Substitutions in a minibinder against a YkgJ family protein

The target is a YkgJ family cysteine cluster protein from Pseudomonadota.

Target sequence: MSAPNTRRSLGKELAAAAAAYQTADVIPHCAVCAKPCCKLDTLVLELEWKQIKSFWRLEESRPGFDKRLSSGQGPVEIRAGDDGLYYVHSKPCPAYDEAGHACTIYGQELKPLGCSDFPVYEDQGSVVADLRCEAVNLEALTAWMARSVGPEFRIIQAADREFPFLVTLSVRRVSGAASPNKRPRHRG

Starting binder sequence: MIKELRKEFRKALKKLKDNSVDDVFREMMKLFLDFSKSASEEDKEKFKKLFRRFLSPLFYADKQKKKQ

Predicted structure:
Amino acid sequence: MSAPNTRRSLGKELAAAAAAYQTADVIPHCAVCAKPCCKLDTLVLELEWKQIKSFWRLEESRPGFDKRLSSGQGPVEIRAGDDGLYYVHSKPCPAYDEAGHACTIYGQELKPLGCSDFPVYEDQGSVVADLRCEAVNLEALTAWMARSVGPEFRIIQAADREFPFLVTLSVRRVSGAASPNKRPRHRG
Amino acid sequence: MIKELRKEFRKALKKLKDNSVDDVFREMMKLFLDFSKSASEEDKEKFKKLFRRFLSPLFYADKQKKKQ
């Protein structure tokens, strides 16, 4: 496609832009980050049983572990959800190497998806940026997105309604630019 | 339905001042699952992202409450 001008096409372009920005500009900062997100002061991880078992090096069965959690005998940072996942917060992730300032499983399949989406991700045709990550630079991210969607679009920043540390970066066609009539489905 | 779930999550988060974080978490989880029960896979993903967006503020607010 010569230019992304549909919501679905833009969504894929924006997801790729967010991932590229994260790899190029955010992840390299983690080595010198003053407030590492892997300490889980701001993040909540969503983990499957296999990740719980691996990260906490458990030898017990899932039912046995779940019973320990429900009786108050398990790690206080782990909550079992009714959706079959575990929600982890408020204590450092076991996969975090504090001395090396790095996640020991970055890029591995075992790494949780939600952790890999922080601090920048695509959501329904926009990009959401979490300013609690000190590496996020909205100007740089905006430029990254603008290159992806092309010159007929501008990027509009808006604080999230619920959480002012979240900024939504939306795509809007430039005022006065020729609006393509919806490209005819019958063209050609 | 996403706007309705957002409203319900906001109401639940406000209850933290008078309820335990576990009670509020369970209420939000139930809301998420109830909305997701008959939803398309696309809508389930939207509801999950919204749920995730509220979890970090929930636990942060709980930490602030305990500092008192």

All structures and outcomes here are computed predictions, not laboratory measurements.

Problem 1. With the starting binder as the reference, what do F25W and M29L in helix 2 do?

Solution. They bring a large predicted loss. Trp25 keeps phenylalanine's contacts with target Arg79 and Tyr87, but Leu29 only grazes target Gly81, Asp82, Asp83 and Tyr87, where Met29 nestles. Binder Lys48 also loses its salt bridges. Branched leucine may fit less well than flexible methionine.

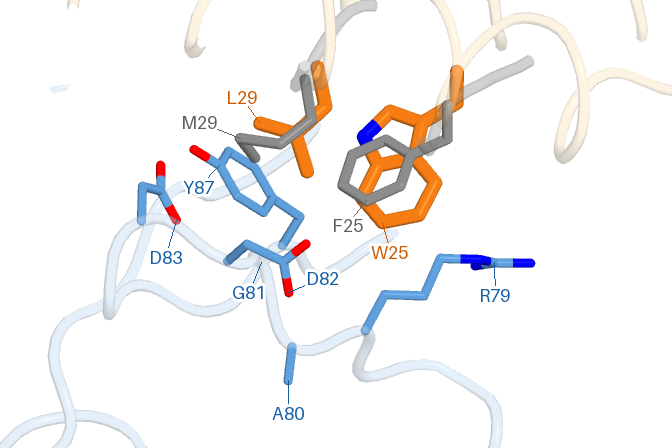
F25W and M29L (old side chains gray, new orange) near target Arg79, Asp82 and Tyr87 (blue). The close-ups each come from a single predicted structure, whose polar contacts are dashed; the description keeps to bonds found in a majority of the models.

Problem 2. How do K46R and F59V in helix 3 fare?

Solution. The mutant underperforms in silico. Either residue at binder position 46 merely brushes target Gln124. Phe59 lies against target Val44, Arg79 and His89, while the smaller valine misses Arg79, a plausible cause.

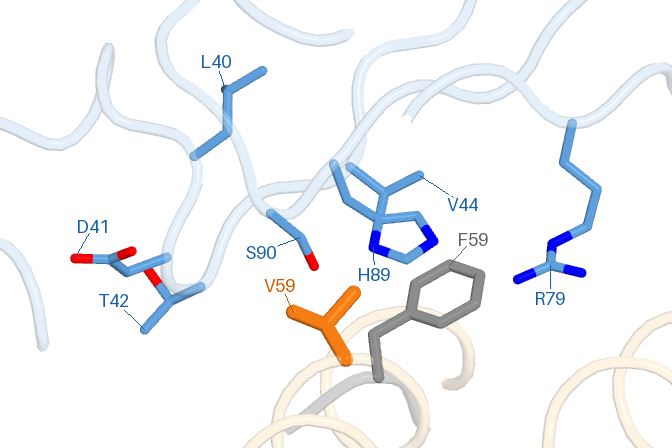
F59V near target Val44, Arg79 and His89.

Problem 3. What follows from R6H and R10N in helix 1, with F51D in helix 3?

Solution. The calculation strongly disfavors them and cannot place the mutant reliably. In the reference, both arginines pair with target Glu162, and Phe51 rests against target Tyr87. Losing positive charge and putting a carboxylate at an aromatic contact may both hurt.

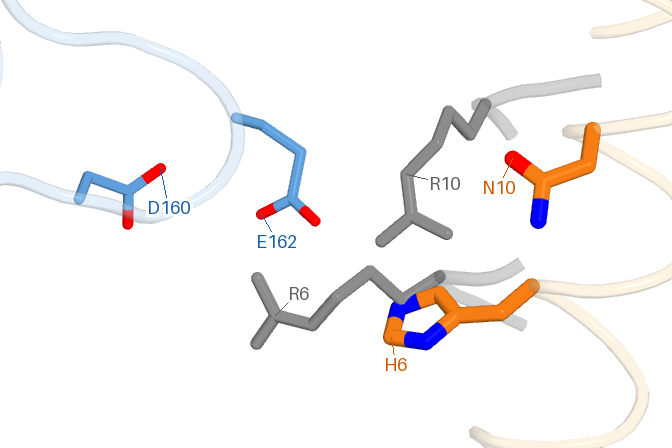
R6H and R10N, overlaid on the reference pose, near target Asp160 and Glu162.

Problem 4. What about R10Q, with R52Y and S56E in helix 3?

Solution. A much weaker binder is expected, its position uncertain. The reference's Arg10 and Arg52 form salt bridges with target Glu162 and Glu46, and its Ser56 hydrogen-bonds to target Arg132 and the Thr42 backbone. A more negative binder probably suits this acidic surface poorly.

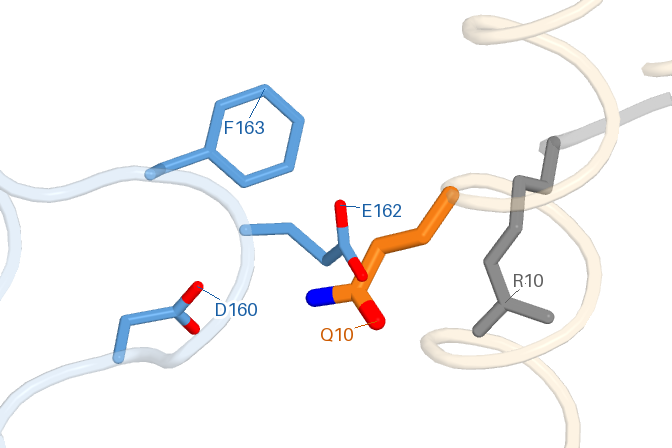
R10Q near target Asp160, Glu162 and Phe163.

Problem 5. How does helix 3 take R53E, F54S and F59V?

Solution. The predicted loss is large, and no dependable complex emerges. Binder Arg53 pairs with target Asp123 and Asp160, which would likely repel glutamate. The binder also gives up the Phe59 ring and that of Phe54, which covers target Glu162 and Phe163.

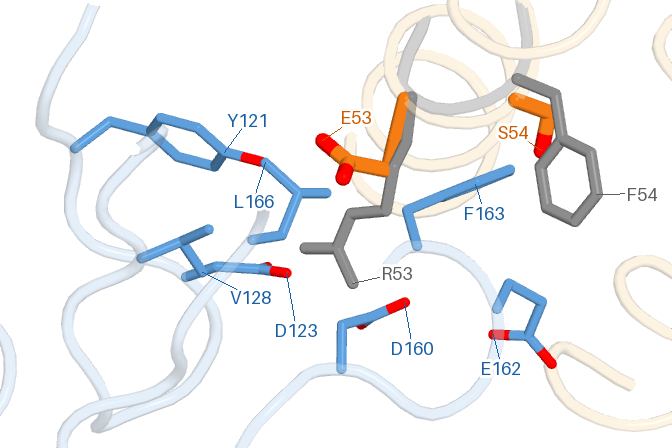
R53E and F54S, overlaid on the reference pose, near target Asp123, Asp160 and Phe163.

Problem 6. What do F54L and K63R in helix 3 change?

Solution. This mutant is disfavored by the calculation. Leu54 retains target Phe163 but loses Glu162, while Arg63, like lysine, pairs with target Asp41 and touches Ser90. New interactions appear elsewhere, so the contacts do not clearly explain the result.

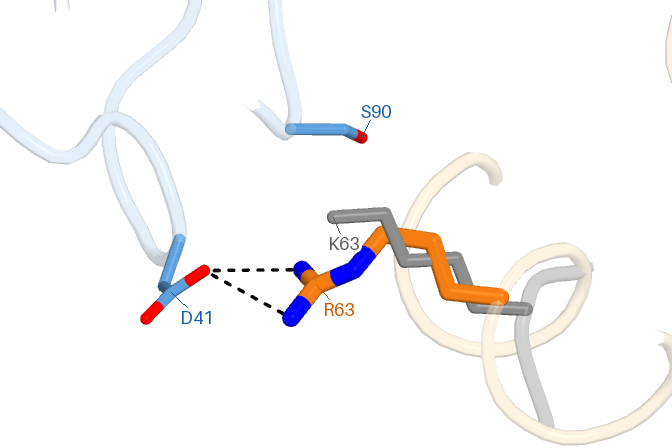
K63R near target Asp41 and Ser90, with the reference overlaid on the new pose.

Problem 7. How do F25M and K46V compare with the reference?

Solution. They underperform badly in silico, leaving the binding mode unresolved. Since binder Lys46 hardly engages the target, the likelier cause is removing the Phe25 ring from target Arg79 and Tyr87.

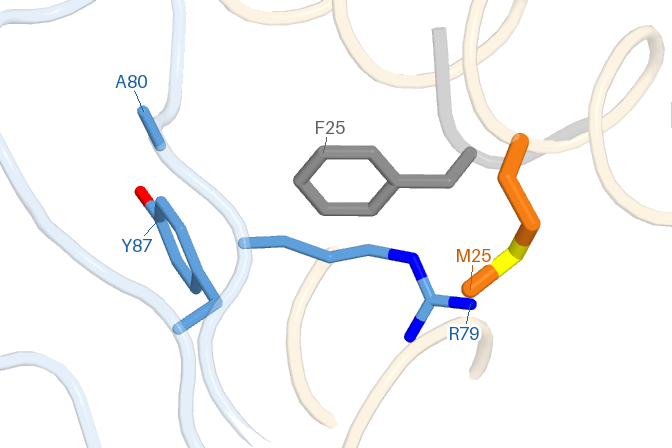
F25M, overlaid on the reference pose, near target Arg79 and Tyr87.

Problem 8. What happens with D22N in helix 2, plus F51H and F54V?

Solution. The mutant is strongly disfavored computationally, with no trustworthy placement. Neutral asparagine cannot reproduce binder Asp22's salt bridge to target Arg79, and the other substitutions plausibly offer target Tyr87 and Phe163 less hydrophobic surface.

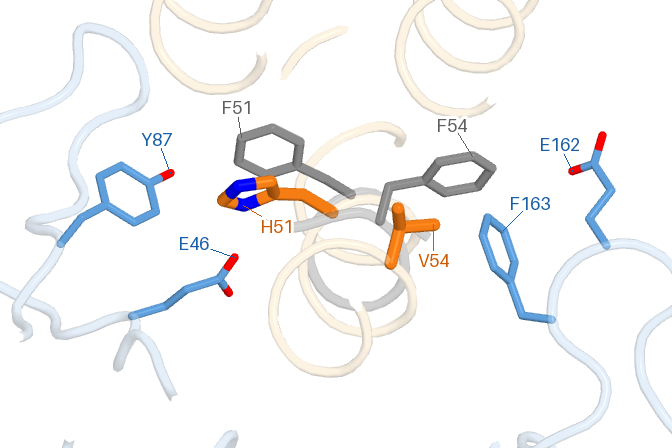
F51H and F54V near target Tyr87, Glu162 and Phe163.

Problem 9. What is the effect of R26T and M29Y in helix 2, with K46Y?

Solution. Weaker binding is expected. Thr26 drops arginine's hydrogen bond to the target Ala80 backbone. Tyr29 hydrogen-bonds to the backbone of target Asp82 and Asp83 but leaves Tyr87, and Tyr46 bonds to target Asp123. The additions apparently fail to offset the losses, which include binder Lys48's salt bridges.

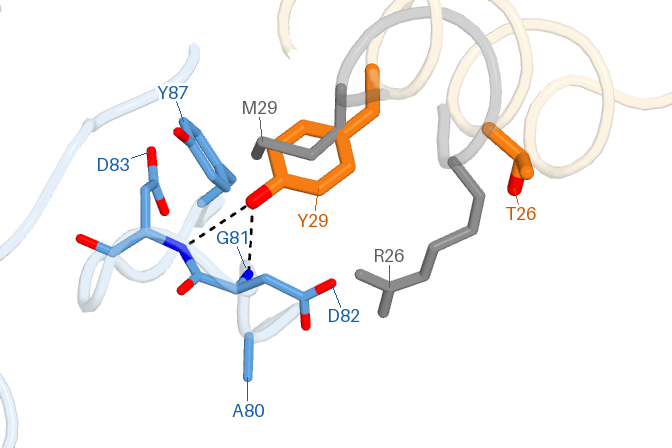
R26T and M29Y near target Ala80, Asp82, Asp83 and Tyr87.

Problem 10. How does R10Y fare with F25Q and L33R in helix 2?

Solution. A large loss is predicted, and the new contacts are uncertain. Binder Arg10's salt bridge becomes impossible, while polar side chains replace Phe25 and Leu33, the latter lying against target Asp82 and Asp83. Any of these could contribute.

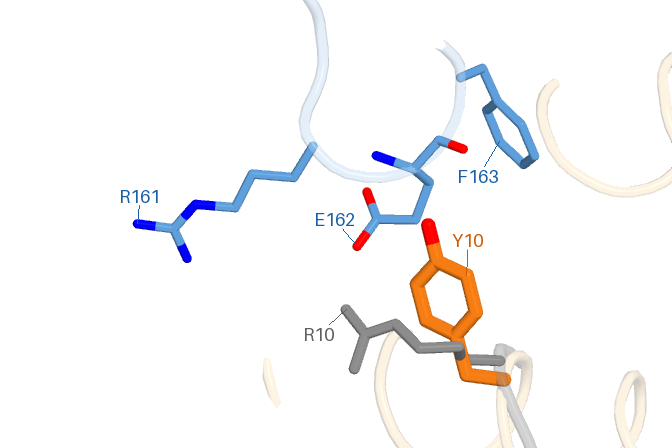
R10Y, overlaid on the reference pose, near target Glu162 and Phe163.

Problem 11. What comes of F25L, R26Y and R53Q?

Solution. The mutant falls far below the reference in silico and cannot be positioned with confidence. It lacks the Phe25 ring and the arginines that engage target Ala80, Asp123 and Asp160, so packing and charge pairing may both suffer.

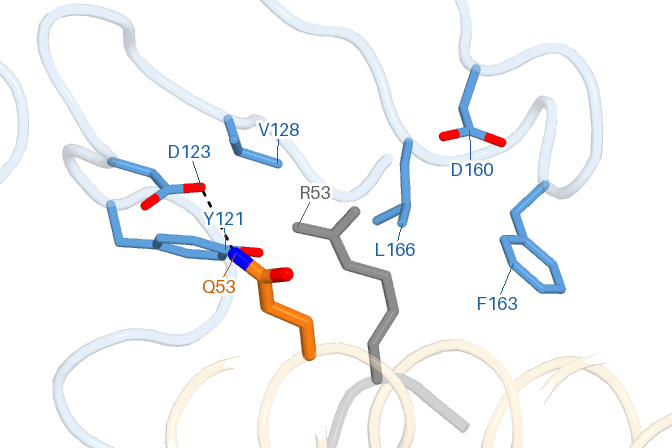
R53Q near target Asp123, Asp160 and Leu166.

Problem 12. What do K48R, P57L and K63A in helix 3 do?

Solution. They give a predicted gain, and this mutant becomes the reference. Arg48 preserves lysine's salt bridges to target Glu46 and Asp83 and its hydrogen bond to Tyr87. Leu57 touches target Phe163, whereas proline also reaches Phe165, and Ala63 gives up the bridge to target Asp41. Binder Lys49 and Leu50 pick up target Asp123 and Phe163, respectively. Replacing proline may steady the helix, though no substitution is tested alone.

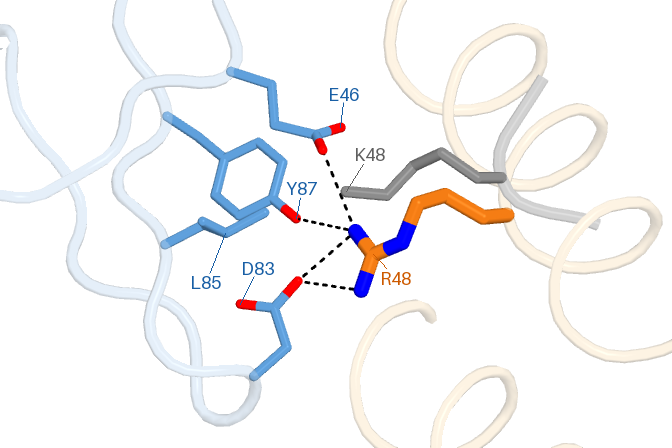
K48R near target Glu46, Asp83 and Tyr87.

Problem 13. How do V21E and F25W in helix 2, with K46Y, perform?

Solution. The prediction is essentially unchanged, so the reference stays. Glu21 turns a glancing contact with target Arg79 into a salt bridge, Trp25 adds target Gly81, and Tyr46 hydrogen-bonds to target Gln124. Losses elsewhere, including binder Arg26's bond to target Ala80, may cancel these. Tryptophan at position 25 thus seems tolerable in this setting.

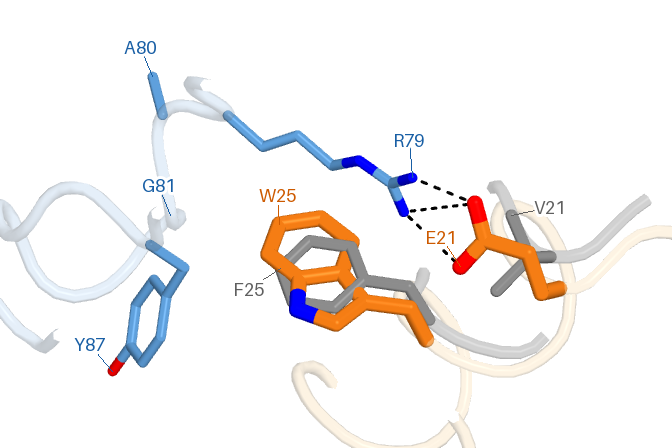
V21E and F25W near target Arg79, Gly81 and Tyr87.

Problem 14. What about I2V in helix 1 and S38T in a loop?

Solution. The calculation finds little difference, and neither is kept. Neither position contacts the target consistently, before or after.

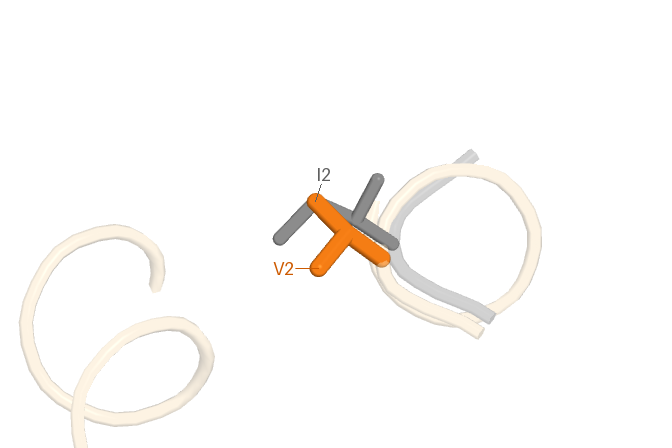
I2V, with no target residue close enough to draw.

Problem 15. What follows from pairing R10Y with F54S?

Solution. The mutant outperforms the reference in silico and replaces it. Tyr10 trades arginine's salt bridge with target Glu162 for a hydrogen bond to Asp160 and packing across Asp160, Glu162 and Phe163. Ser54 relinquishes phenylalanine's contacts, the binder shifts, and its Arg6 switches from target Glu162 to Asp123. Tyrosine may take over the patch that Phe54 vacates. Each substitution appears earlier in a strongly disfavored mutant, so context seems to matter.

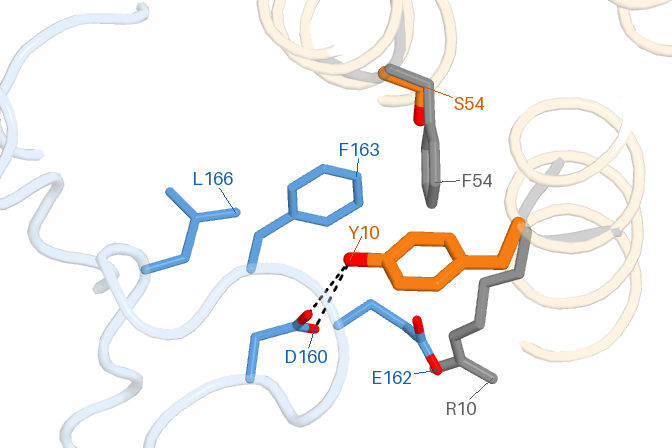
R10Y and F54S near target Asp160, Glu162 and Phe163, with the earlier binder overlaid on the new pose.

Problem 16. How do I2V and Y10R fare with Y60V in helix 3?

Solution. The result is a predicted loss. Arg10 regains the bridge to target Glu162 but forfeits tyrosine's broader contacts. Val60 meets target Thr42 instead of Arg132, Phe163 and Phe165, and Val2 loses the contact Ile2 now makes with target Gln124. Reduced aromatic cover around Phe163 is a plausible explanation.

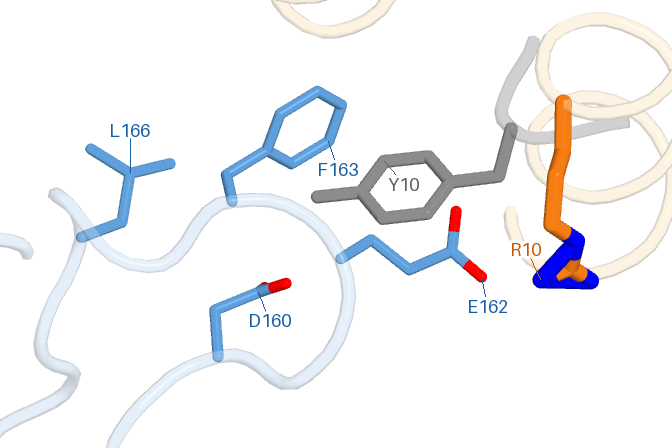
Y10R near target Asp160, Glu162 and Phe163.

Problem 17. What happens with R53K and F59I?

Solution. This mutant is expected to be a far weaker binder. Arg53 now pairs with target Asp117 and leans on Tyr121, whereas lysine lies against target Phe163 and Leu166 without a salt bridge. Ile59 keeps target Val44 and His89 but exchanges Arg79 for Thr42. The binder shifts, separating its Tyr10 from target Asp160. Preserving charge and hydrophobicity is apparently not enough.

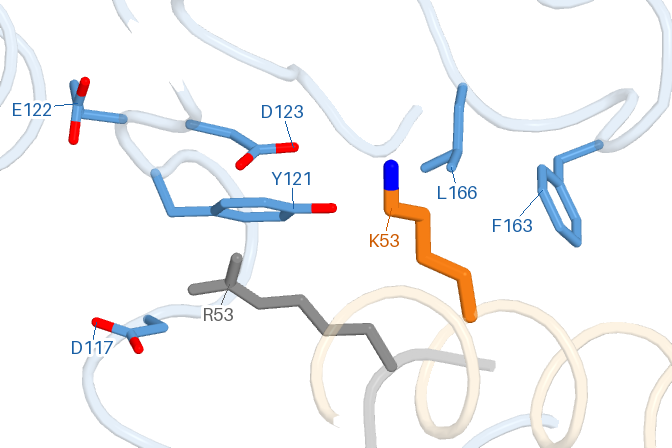
R53K near target Asp117, Tyr121, Phe163 and Leu166.

The best design overall is mutant 15, which carries R10Y, K48R, F54S, P57L and K63A and far outperforms the starting binder in silico.

Final binder sequence: MIKELRKEFYKALKKLKDNSVDDVFREMMKLFLDFSKSASEEDKEKFRKLFRRSLSLLFYADAQKKKQ

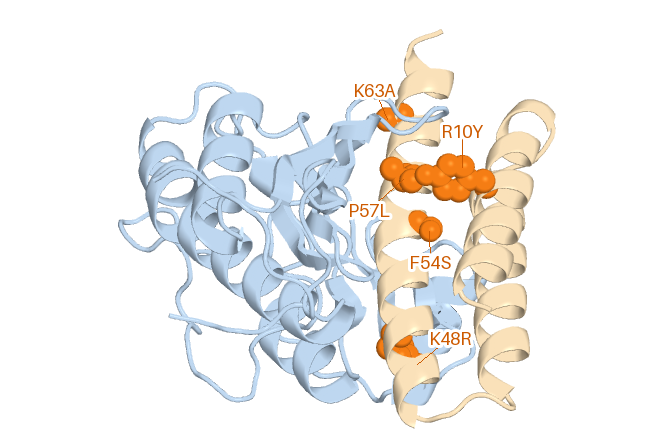
The final complex, with the target pale blue, the binder pale orange and substituted side chains as orange spheres.

The predictions favor a binder that offers positive charge to the target's acidic residues and rings to its exposed aromatic ones. Binder Arg6, Arg26, Arg48, Arg52 and Arg53 between them engage target Glu46, Asp82, Asp83, Asp117 and Asp123. Binder Phe25, Phe51 and flexible Met29 surround target Tyr87, while binder Phe59 spans target Val44, Arg79 and His89. Binder Tyr10, Leu13, Leu57 and Tyr60 cover target Phe163, with a small serine at position 54 accompanying Tyr10. Binder Asp22 and Ser56 supply polar partners for target Arg79 and Arg132.

Because the substitutions come in groups, advice on single positions is inference. The calculations argue against removing the arginines at binder positions 52 and 53, placing nonaromatic residues at 25, 59 or 60, making 51 polar, or replacing Met29. They also suggest that a new hydrogen bond is worth little when it comes at the expense of established contacts.